Shaping a helical minibinder against 4-nitrobenzoate reductase

How does a small protein hold on to a surface that is partly oily, partly charged and partly bare backbone? That is the problem at this site on 4-nitrobenzoate reductase from Actinomycetes, where stretches of helix and loop set tyrosine, isoleucine, valine and proline among acidic and basic side chains. Covering nonpolar atoms is generally favorable, but polar atoms that lose their water need new partners.

The target sequence: MSSTAPEDVARPLLALPAIEAFDAIVRGRRSVRSYADVQVPRRTVRDVLELAARAPSNSNVQPWHTYVLTGRHKRALTDSVLRYYDTIGRTVREFDYQPGPDGWEEPYKERRESFGEGLYGRALGLSLADVDDREFYHRRNYDFFAAPVGLIVTVARNPRLSALIDAGAYIQTILLSARSRGLSTCAQASFLDFHPAVRECLAIPTHRTIVCGISLGYEDAQHPIASNATTREPVDRHVTFLWDDDD

The starting binder, with 73 residues and three helices: DLEEILKIAIKGLKENYKIYAAEGDIKLLDENIKLTKRLIRMAKKAGLKKIIKMLKKELKKYKKAKAEAEKAQ

A model of the two together, with the target as the first chain:
């Protein structure tokens, strides 16, 4: 038996084509807001969620619980949320999620505004000053953008902060798992504003906190919103190397 | 109907109060007070006397809890 050389220890676990395939999945994952009228097999959704359960969690507590909705169950949730929306409007969120519209700091304020101009202005052709146009688009969240599958992701309220961190890892693993199977998704924080209607409709127990919705299906690439693309800051804007090199 | 939806909203206020009571997040209590006042205005406009009484009871509870929390600061 030959000894293990240092370069053998550093070898990739996968062949180069598999690495490139994984990179393509990550680069190709987008928040998709228009879906083809094509059903997704229950087994495919189950496989996505089985893989997503490999997400890490603090002390392996796996604090997530996901509700999967199709057909009449999805319609019932949509109807319940929209009735609440049309009657009450937005409610108090269960946790301090984001600042109010005027509380955003730079550079995040600028990035949020740039995102809105890309989505509403360039992709949808809407005036940002027209409240009715924005409201029309916003309401599509609650039908999961017409996706055939809707997910409601919850986490344990205790431990609260680490459960929210764990939710982020779990959600991203869902998105990538779906992407690898040719599916598209959009994670939707908009449901946080309507947690009483969501909780009532799905009989979600009080020890679970609603974190987001996820639309899931096959993209309708012909819809104008499909042209929406987001950019990323260069790695040096958010990585500091404390390394032994001079460069 | 409006009465049914308002009862769902009241359930949400009560759940947020439980989170405040367990975790001490005063922002939840402040937001609960704000929303409860708005729901009272809606219930008054619709003449829903029973709902108005329920909401006023919740508002009084939240204001008392806020005053007690401010004294403990």

All structures and outcomes here are computed, so every verdict on binding is a prediction from a modeled interface rather than a measurement. Each step makes one or two mutations in the reference, meaning the best design so far. Mutations are always in the binder, and residues numbered 80 or above always belong to the target.

Q: Step 1 is Asp1→Gln + Ile5→Asn. Before I put it on the order sheet, is it predicted to hurt binding?

A: No, it is essentially neutral in the prediction, and the starting design remains the reference. Position 1 has no lasting contact with the target in either form. Ile5, in the first helix, rests against the target's Arg83, Tyr84, Thr87 and Ile88. Asn5 keeps the packing with Tyr84 and Ile88 and hydrogen bonds to Thr87, while the binder's Met42 loses touch with Thr87. The new bond may offset the lost packing.

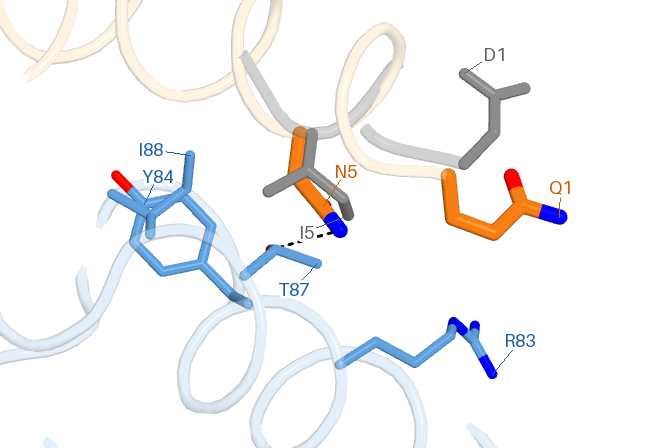
Asp1→Gln + Ile5→Asn with the target's Arg83, Tyr84, Thr87 and Ile88; in the close-ups, old side chains are gray, new ones orange and target residues blue. Only one of the repeated predictions is pictured each time, with dashes for its possible hydrogen bonds; the text counts only contacts that most of the models share.

Q: Would the step 2 variant, Ala9→Tyr + Lys11→Asp, outcompete the reference for the target?

A: No, it is predicted to lose badly. In the reference, Ala9 sits against the target's Tyr84 and Ile88, and Lys11 forms a salt bridge with Glu200. The variant cannot be placed reliably on the target. A tyrosine ring may not fit where a methyl group does, and aspartate could repel Glu200, but the two effects cannot be separated.

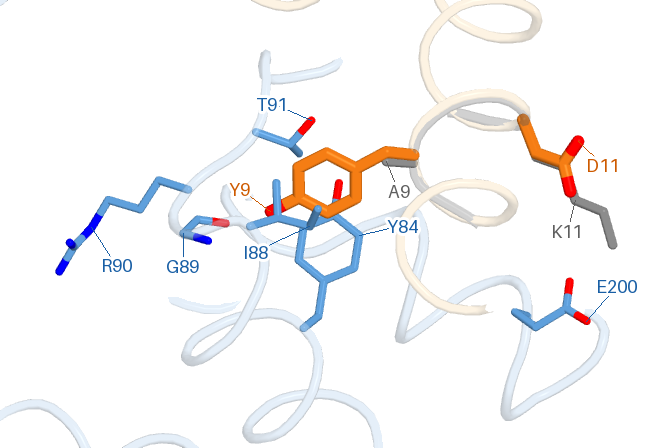
Ala9→Tyr + Lys11→Asp, laid onto the reference pose, with target residues including Tyr84, Ile88 and Glu200.

Q: In which direction does step 3, Ile8→Lys + Leu35→Gln, push predicted binding?

A: Steeply downward. Ile8 lies against the target's Tyr84, Pro196 and Glu200, while Leu35, in the second helix, covers Thr91 and Val92 in a target loop. No trustworthy arrangement emerges for the variant. Both mutations replace hydrocarbon with groups that prefer water, a likely cost that nearby Glu200 does not appear to repay for the lysine.

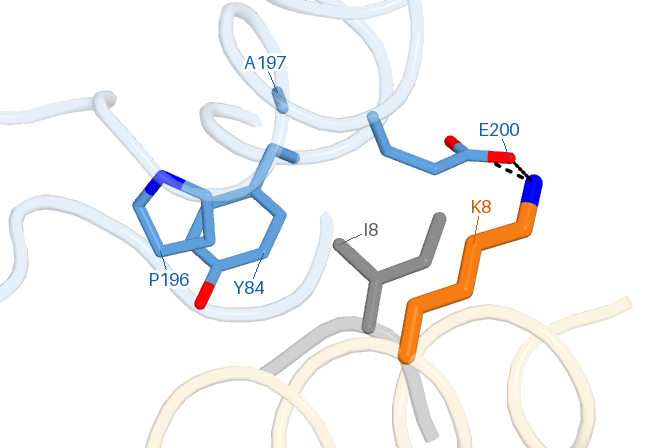
Ile8→Lys with the target's Tyr84, Pro196, Ala197 and Glu200.

Q: Before I order step 4, Ile5→Leu + Glu15→His, should I expect binding to suffer?

A: No, predicted binding improves greatly, and this variant becomes the reference. Leu5 touches the same target residues as Ile5. Farther along the first helix, Glu15 leans only on the target's Thr206, whereas His15 keeps that contact and also lies against Glu94 and hydrogen bonds to it. Replacing an acid with a hydrogen bond donor near another acid is an appealing explanation, although leucine's shape may contribute too.

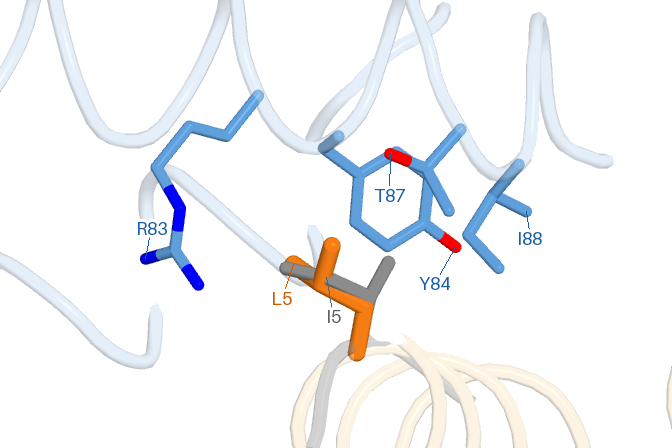
Ile5→Leu with the target's Arg83, Tyr84, Thr87 and Ile88.

Q: Would Gly12→Glu + His15→Tyr, step 5, beat the reference to the target?

A: No, it is expected to fall far behind. Gly12, in the first helix, only grazes the target's Pro196, and His15 engages Glu94 and Thr206. The variant's placement is too uncertain to give new contacts. Glutamate may force bulk and charge into a narrow gap, and tyrosine may be unable to reproduce histidine's hydrogen bond.

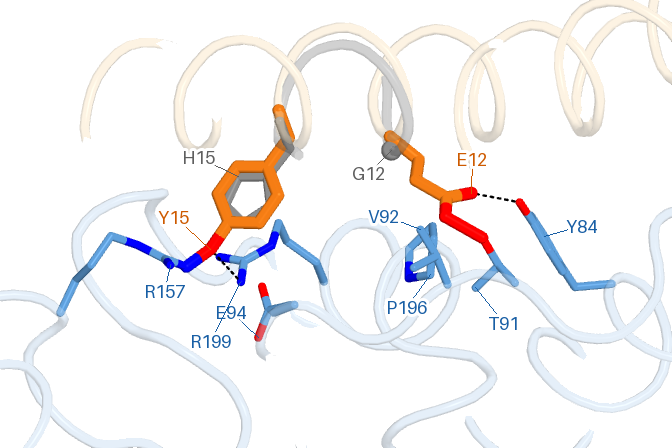
Gly12→Glu + His15→Tyr with target residues including Thr91, Val92, Glu94 and Pro196.

Q: Which way does step 6, Leu5→Tyr + Leu39→Tyr, move computed binding?

A: Far downward. Both leucines touch the target's Ile88, Leu5 from the first helix and Leu39 from the second, and Leu5 also meets Arg83, Tyr84 and Thr87. With the tyrosines, the model settles on no dependable complex. Two large rings around one protruding isoleucine may crowd the interface, though either could be responsible alone.

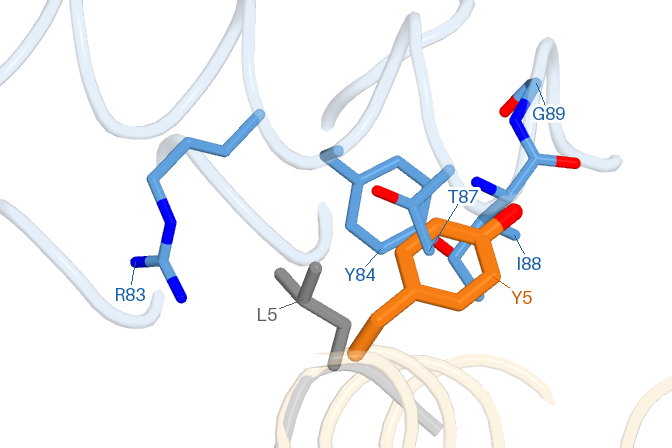
Leu5→Tyr, laid onto the reference pose, with the target's Arg83, Tyr84, Thr87, Ile88 and Gly89.

Q: Step 7 is Lys71→Ala. If it goes on the order sheet, does predicted binding pay a price?

A: No, the prediction is about the same, and the reference keeps Lys71. This position lies in the third helix, where neither lysine nor alanine engages the target, so there is presumably little to gain or lose.

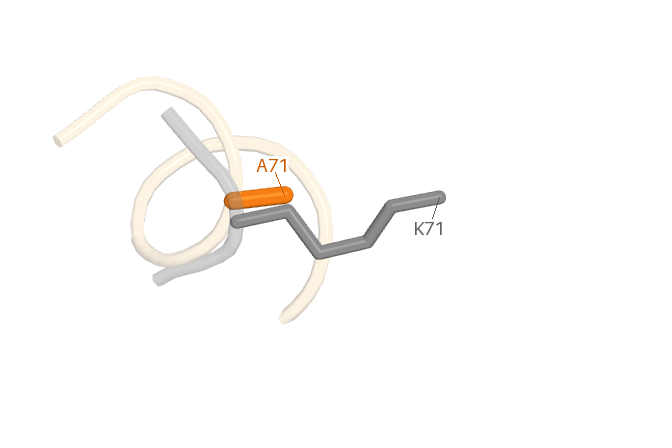
Lys71→Ala, with no target residue close enough to be drawn.

Q: Would step 8, Gly12→Ser + Leu35→Val, win a competition with the reference?

A: No, it is predicted to lose by a wide margin. Ser12 presses on the target's Pro196, which glycine only brushes, and the shorter Val35 keeps Val92 but no longer reaches Thr91. The binder's His15 also stops packing against Glu94, and its Asn16 loses a hydrogen bond to the Val92 backbone. Added bulk at one position and missing bulk at the other may both unsettle the fit along this loop.

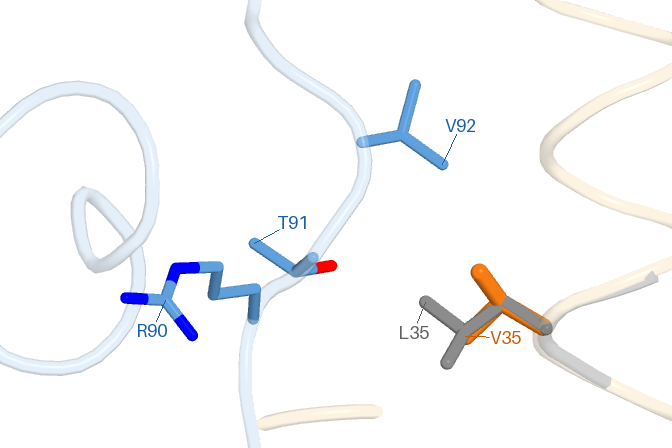
Leu35→Val with the target's Arg90, Thr91 and Val92.

Q: In which direction does step 9, Ala67→Lys, push modeled binding?

A: Nowhere much; it stays put, and so does the reference. Neither side chain at this third-helix position holds on to the target. The binder's Leu39 slips out of contact with Ile88 at no evident cost, which suggests that this contact is a marginal one.

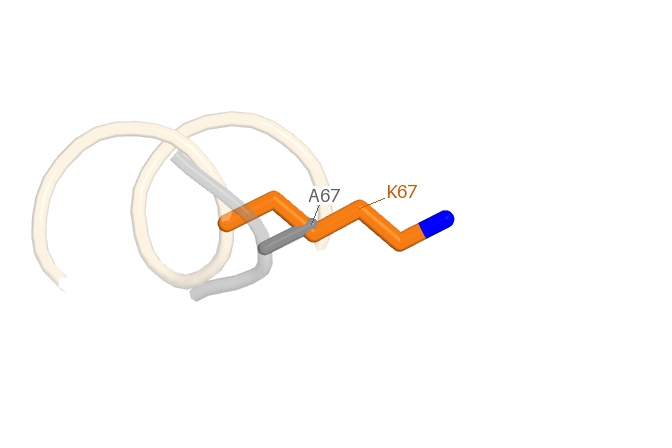
Ala67→Lys, with no target residue near enough to show.

Q: Before I order step 10, Glu31→Asn + Arg38→Leu, tell me: is it expected to hurt binding?

A: Yes, predicted binding suffers severely. In the reference's second helix, Glu31 rests on the target's Val92, and Arg38 hydrogen bonds to the backbone of Ile88 and Arg90. The variant has no reliable bound position. Arginine is well suited to exposed backbone carbonyls, and a leucine side chain can donate nothing to them. That is a plausible cause, but Asn31 may share the blame.

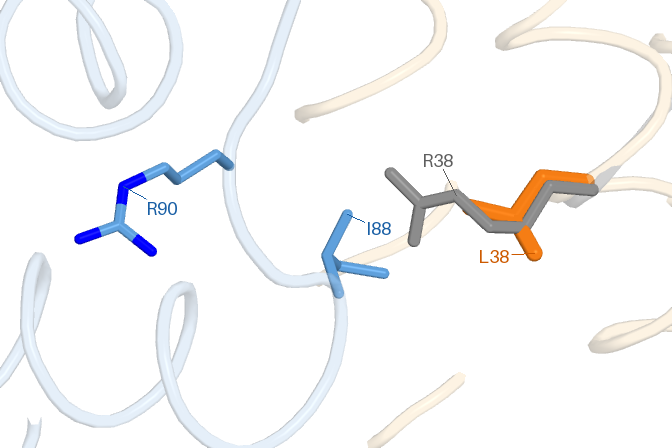
Arg38→Leu with the target's Ile88 and Arg90.

Q: Would the Gly12→Asn variant of step 11 outcompete the reference?

A: No, the prediction puts it far behind. Asn12 makes more contact than glycine, lying against the target's Pro196 and hydrogen bonding to Thr91 and His195. Elsewhere, however, the binder's Ala9 loses Tyr84, His15 loses Thr206, and Asn16 loses its bond to the Val92 backbone. Together with the glutamate and serine variants, this single mutation suggests that a side chain here props the helix away from the target. New hydrogen bonds have to be weighed against what they displace.

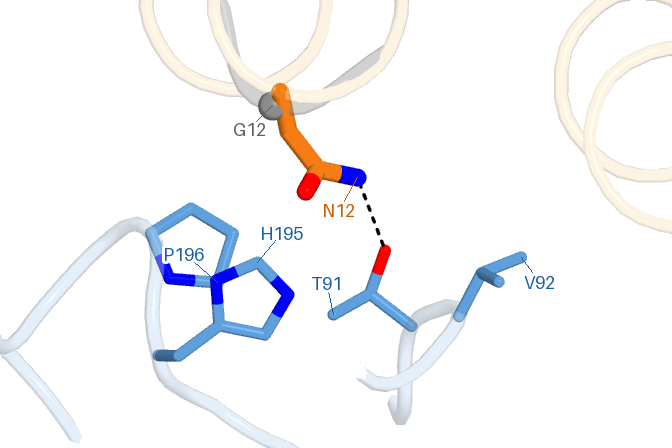
Gly12→Asn with the target's Thr91, Val92, His195 and Pro196.

Q: Where does step 12, Tyr20→Phe, send predicted binding?

A: Upward, and Phe20 joins the reference. Tyr20, in the first helix, has no consistent partner on the target, but Phe20 settles against Val92 and Glu94. The binder's Leu28 also gains contact with Phe95 and Asp96, while Ile19 gives up Glu94 and Leu39 gives up Ile88. Only a hydroxyl is removed, so the ring probably fits against the loop more easily without a polar tip to accommodate.

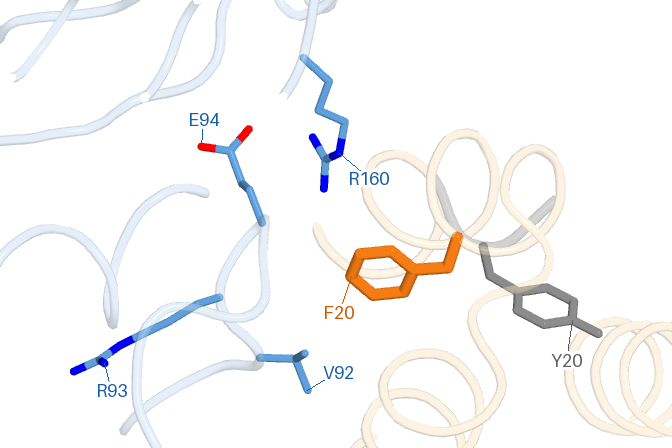
Tyr20→Phe with the target's Val92, Arg93, Glu94 and Arg160.

Q: Step 13 is Lys18→Gln. Before it goes on the order sheet, is it predicted to harm binding?

A: Yes, computed binding suffers. Neither residue at this first-helix position keeps in touch with the target, so the contacts do not explain the result. Longer-range electrostatics or the stability of the helix could be involved.

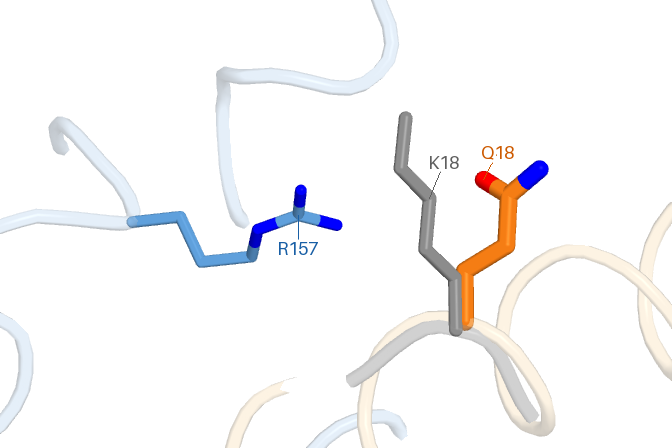
Lys18→Gln with the target's Arg157.

Q: Would step 14, Leu6→Tyr + Asp25→Asn, outcompete the reference for the target?

A: Yes, it is predicted to, and both mutations are carried forward. Tyr6 lies against the target's Ile88, as Leu6 does, and position 25, in a binder loop, has no stable target partner before or after. The differences appear along the first helix: Ala9 picks up the Ile88 contact also seen in the starting design, Asn16 gains a hydrogen bond to His195, and Leu5 leaves Tyr84. The helix may be seated more favorably, but neither mutation can take the credit alone.

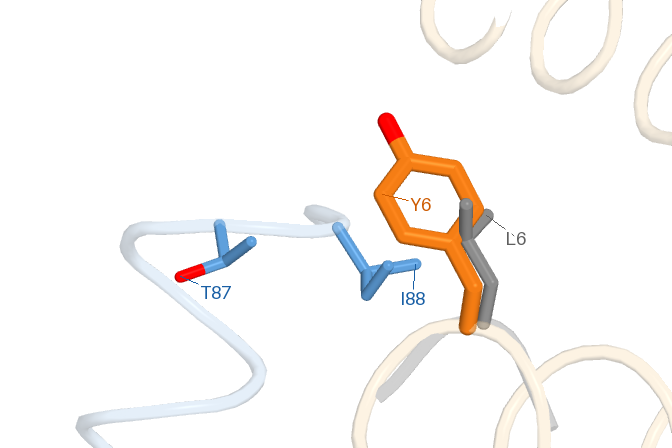
Leu6→Tyr with the target's Thr87 and Ile88.

Q: In which direction does step 15, Ile8→Gly + Leu39→Asp, push predicted binding?

A: Sharply downward. Gly8 hardly reaches the target's Tyr84, Pro196 and Glu200, all of which Ile8 covers, while position 39 only skims Ile88 in either form. The binder's Ala9 loses Tyr84 and Ile88, and Lys11 loses its salt bridge to Glu200. New contacts from Leu5 to Tyr84, Phe20 to Phe95 and Asn32 to Val92 do not make up the difference. A cavity at position 8 is a likely cause, and both glycine and aspartate can also weaken helices.

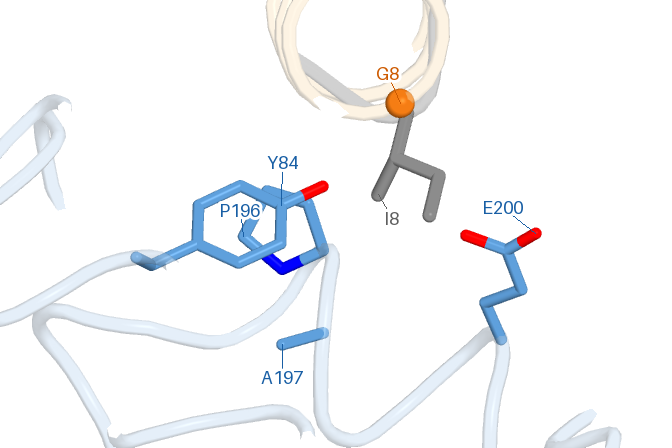
Ile8→Gly with the target's Tyr84, Pro196, Ala197 and Glu200.

Q: If I order step 16, Leu28→Lys + Arg41→Lys, should I expect weaker binding?

A: No, it is predicted to be essentially neutral, and the reference stands. Leu28, in the second helix, touches the target's Phe95 and Asp96, whereas Lys28 keeps only Asp96. That aspartate gains a hydrogen bond from the binder's Asn25 and loses its salt bridge with Lys27. Position 41 has no regular target contact either way. The exchanges seem roughly to cancel.

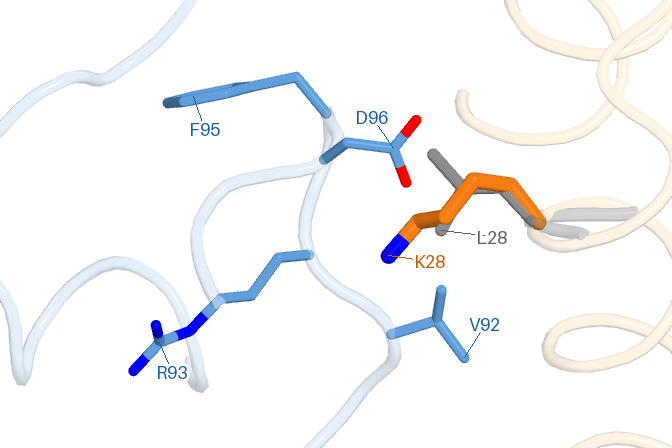
Leu28→Lys with the target's Val92, Arg93, Phe95 and Asp96.

Q: Would Leu5→Glu + Lys11→Glu, step 17, win the target from the reference?

A: No, it is expected to lose. Glu5 keeps leucine's contacts with the target's Arg83, Thr87 and Ile88 and adds a salt bridge to Arg83, and the binder's Leu2 now reaches Thr87. Glu11, however, gives up lysine's salt bridge to Glu200, and Asn16 loses its bond to His195. Reversing the charge near Glu200 may outweigh the gains, although the mutations are not tested separately.

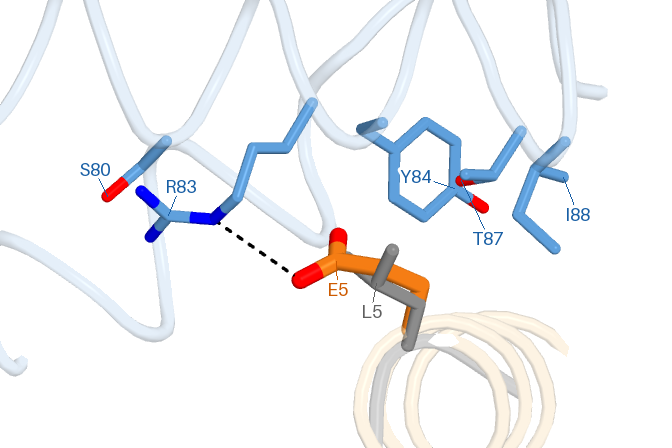
Leu5→Glu with the target's Ser80, Arg83, Tyr84, Thr87 and Ile88.

Q: Which way does step 18, Ile8→Phe + Asn32→Phe, move modeled binding?

A: A long way downward. Ile8 fits against the target's Tyr84, Pro196 and Glu200, and Asn32, in the second helix, just brushes Val92. No convincing complex is found for the variant. The rings may be too bulky for these spaces, which would mean that shape matters as well as nonpolar character.

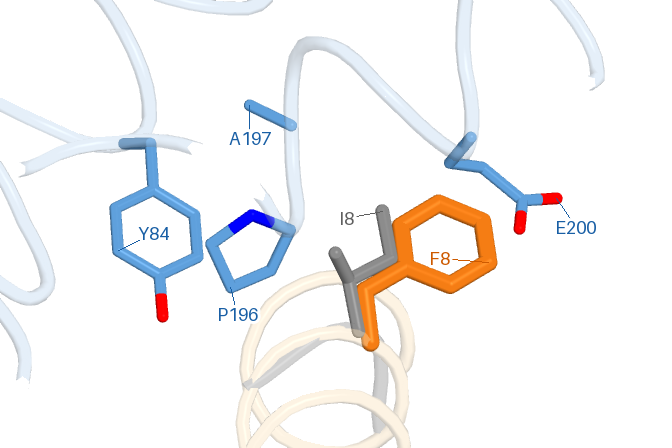
Ile8→Phe with the target's Tyr84, Pro196, Ala197 and Glu200.

The best design overall is the reference set in step 14. It carries Ile5→Leu + Leu6→Tyr + Glu15→His + Tyr20→Phe + Asp25→Asn. It is predicted to bind far better than the starting design, and its interface is modeled with confidence.

Its sequence: DLEELYKIAIKGLKHNYKIFAAEGNIKLLDENIKLTKRLIRMAKKAGLKKIIKMLKKELKKYKKAKAEAEKAQ

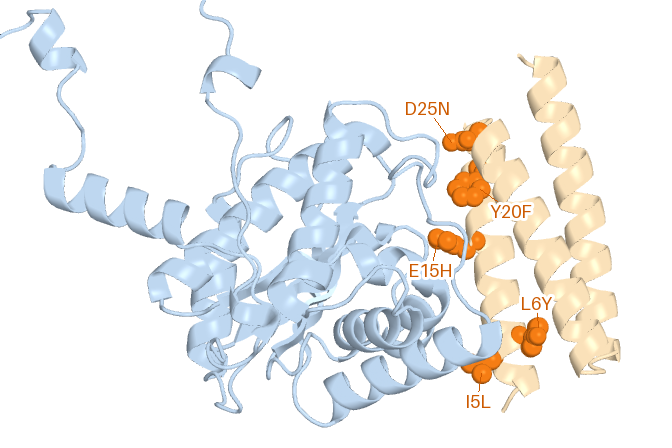
The whole final complex, with the target pale blue, the binder pale orange and the side chains that differ from the start as orange spheres.

The predictions favor a binder whose first two helices fit closely against the site. On the target patch formed by Tyr84, Ile88 and Pro196, they favor a medium-sized aliphatic side chain at binder position 8, a small one at 9 and glycine at 12. Leu5 and Tyr6 adjoin Ile88, although position 5 appears to tolerate a polar residue. Along the target loop, the favored design uses Phe20 and Leu35 to cover Val92, His15 to bond with Glu94, and the donors Asn16 and Arg38 to satisfy exposed backbone. Its Lys11, Glu23 and Lys27 pair with the target's Glu200, Arg160 and Asp96, respectively, with the contacts around Asp96 apparently open to exchange.

The predictions argue against a side chain at position 12, a hydroxyl on the ring at 20 and glutamine in place of Lys18, each on the evidence of a single mutation. Paired mutations add less certain warnings against acids at 11, large rings at 5, 8, 9, 32 or 39, lysine or glycine at 8, tyrosine at 15, aspartate at 39, a shorter or polar residue at 35, and the loss of Arg38. Overall, they favor nonpolar side chains sized to the available space, with hydrogen bonds and salt bridges placed where they leave that fit undisturbed.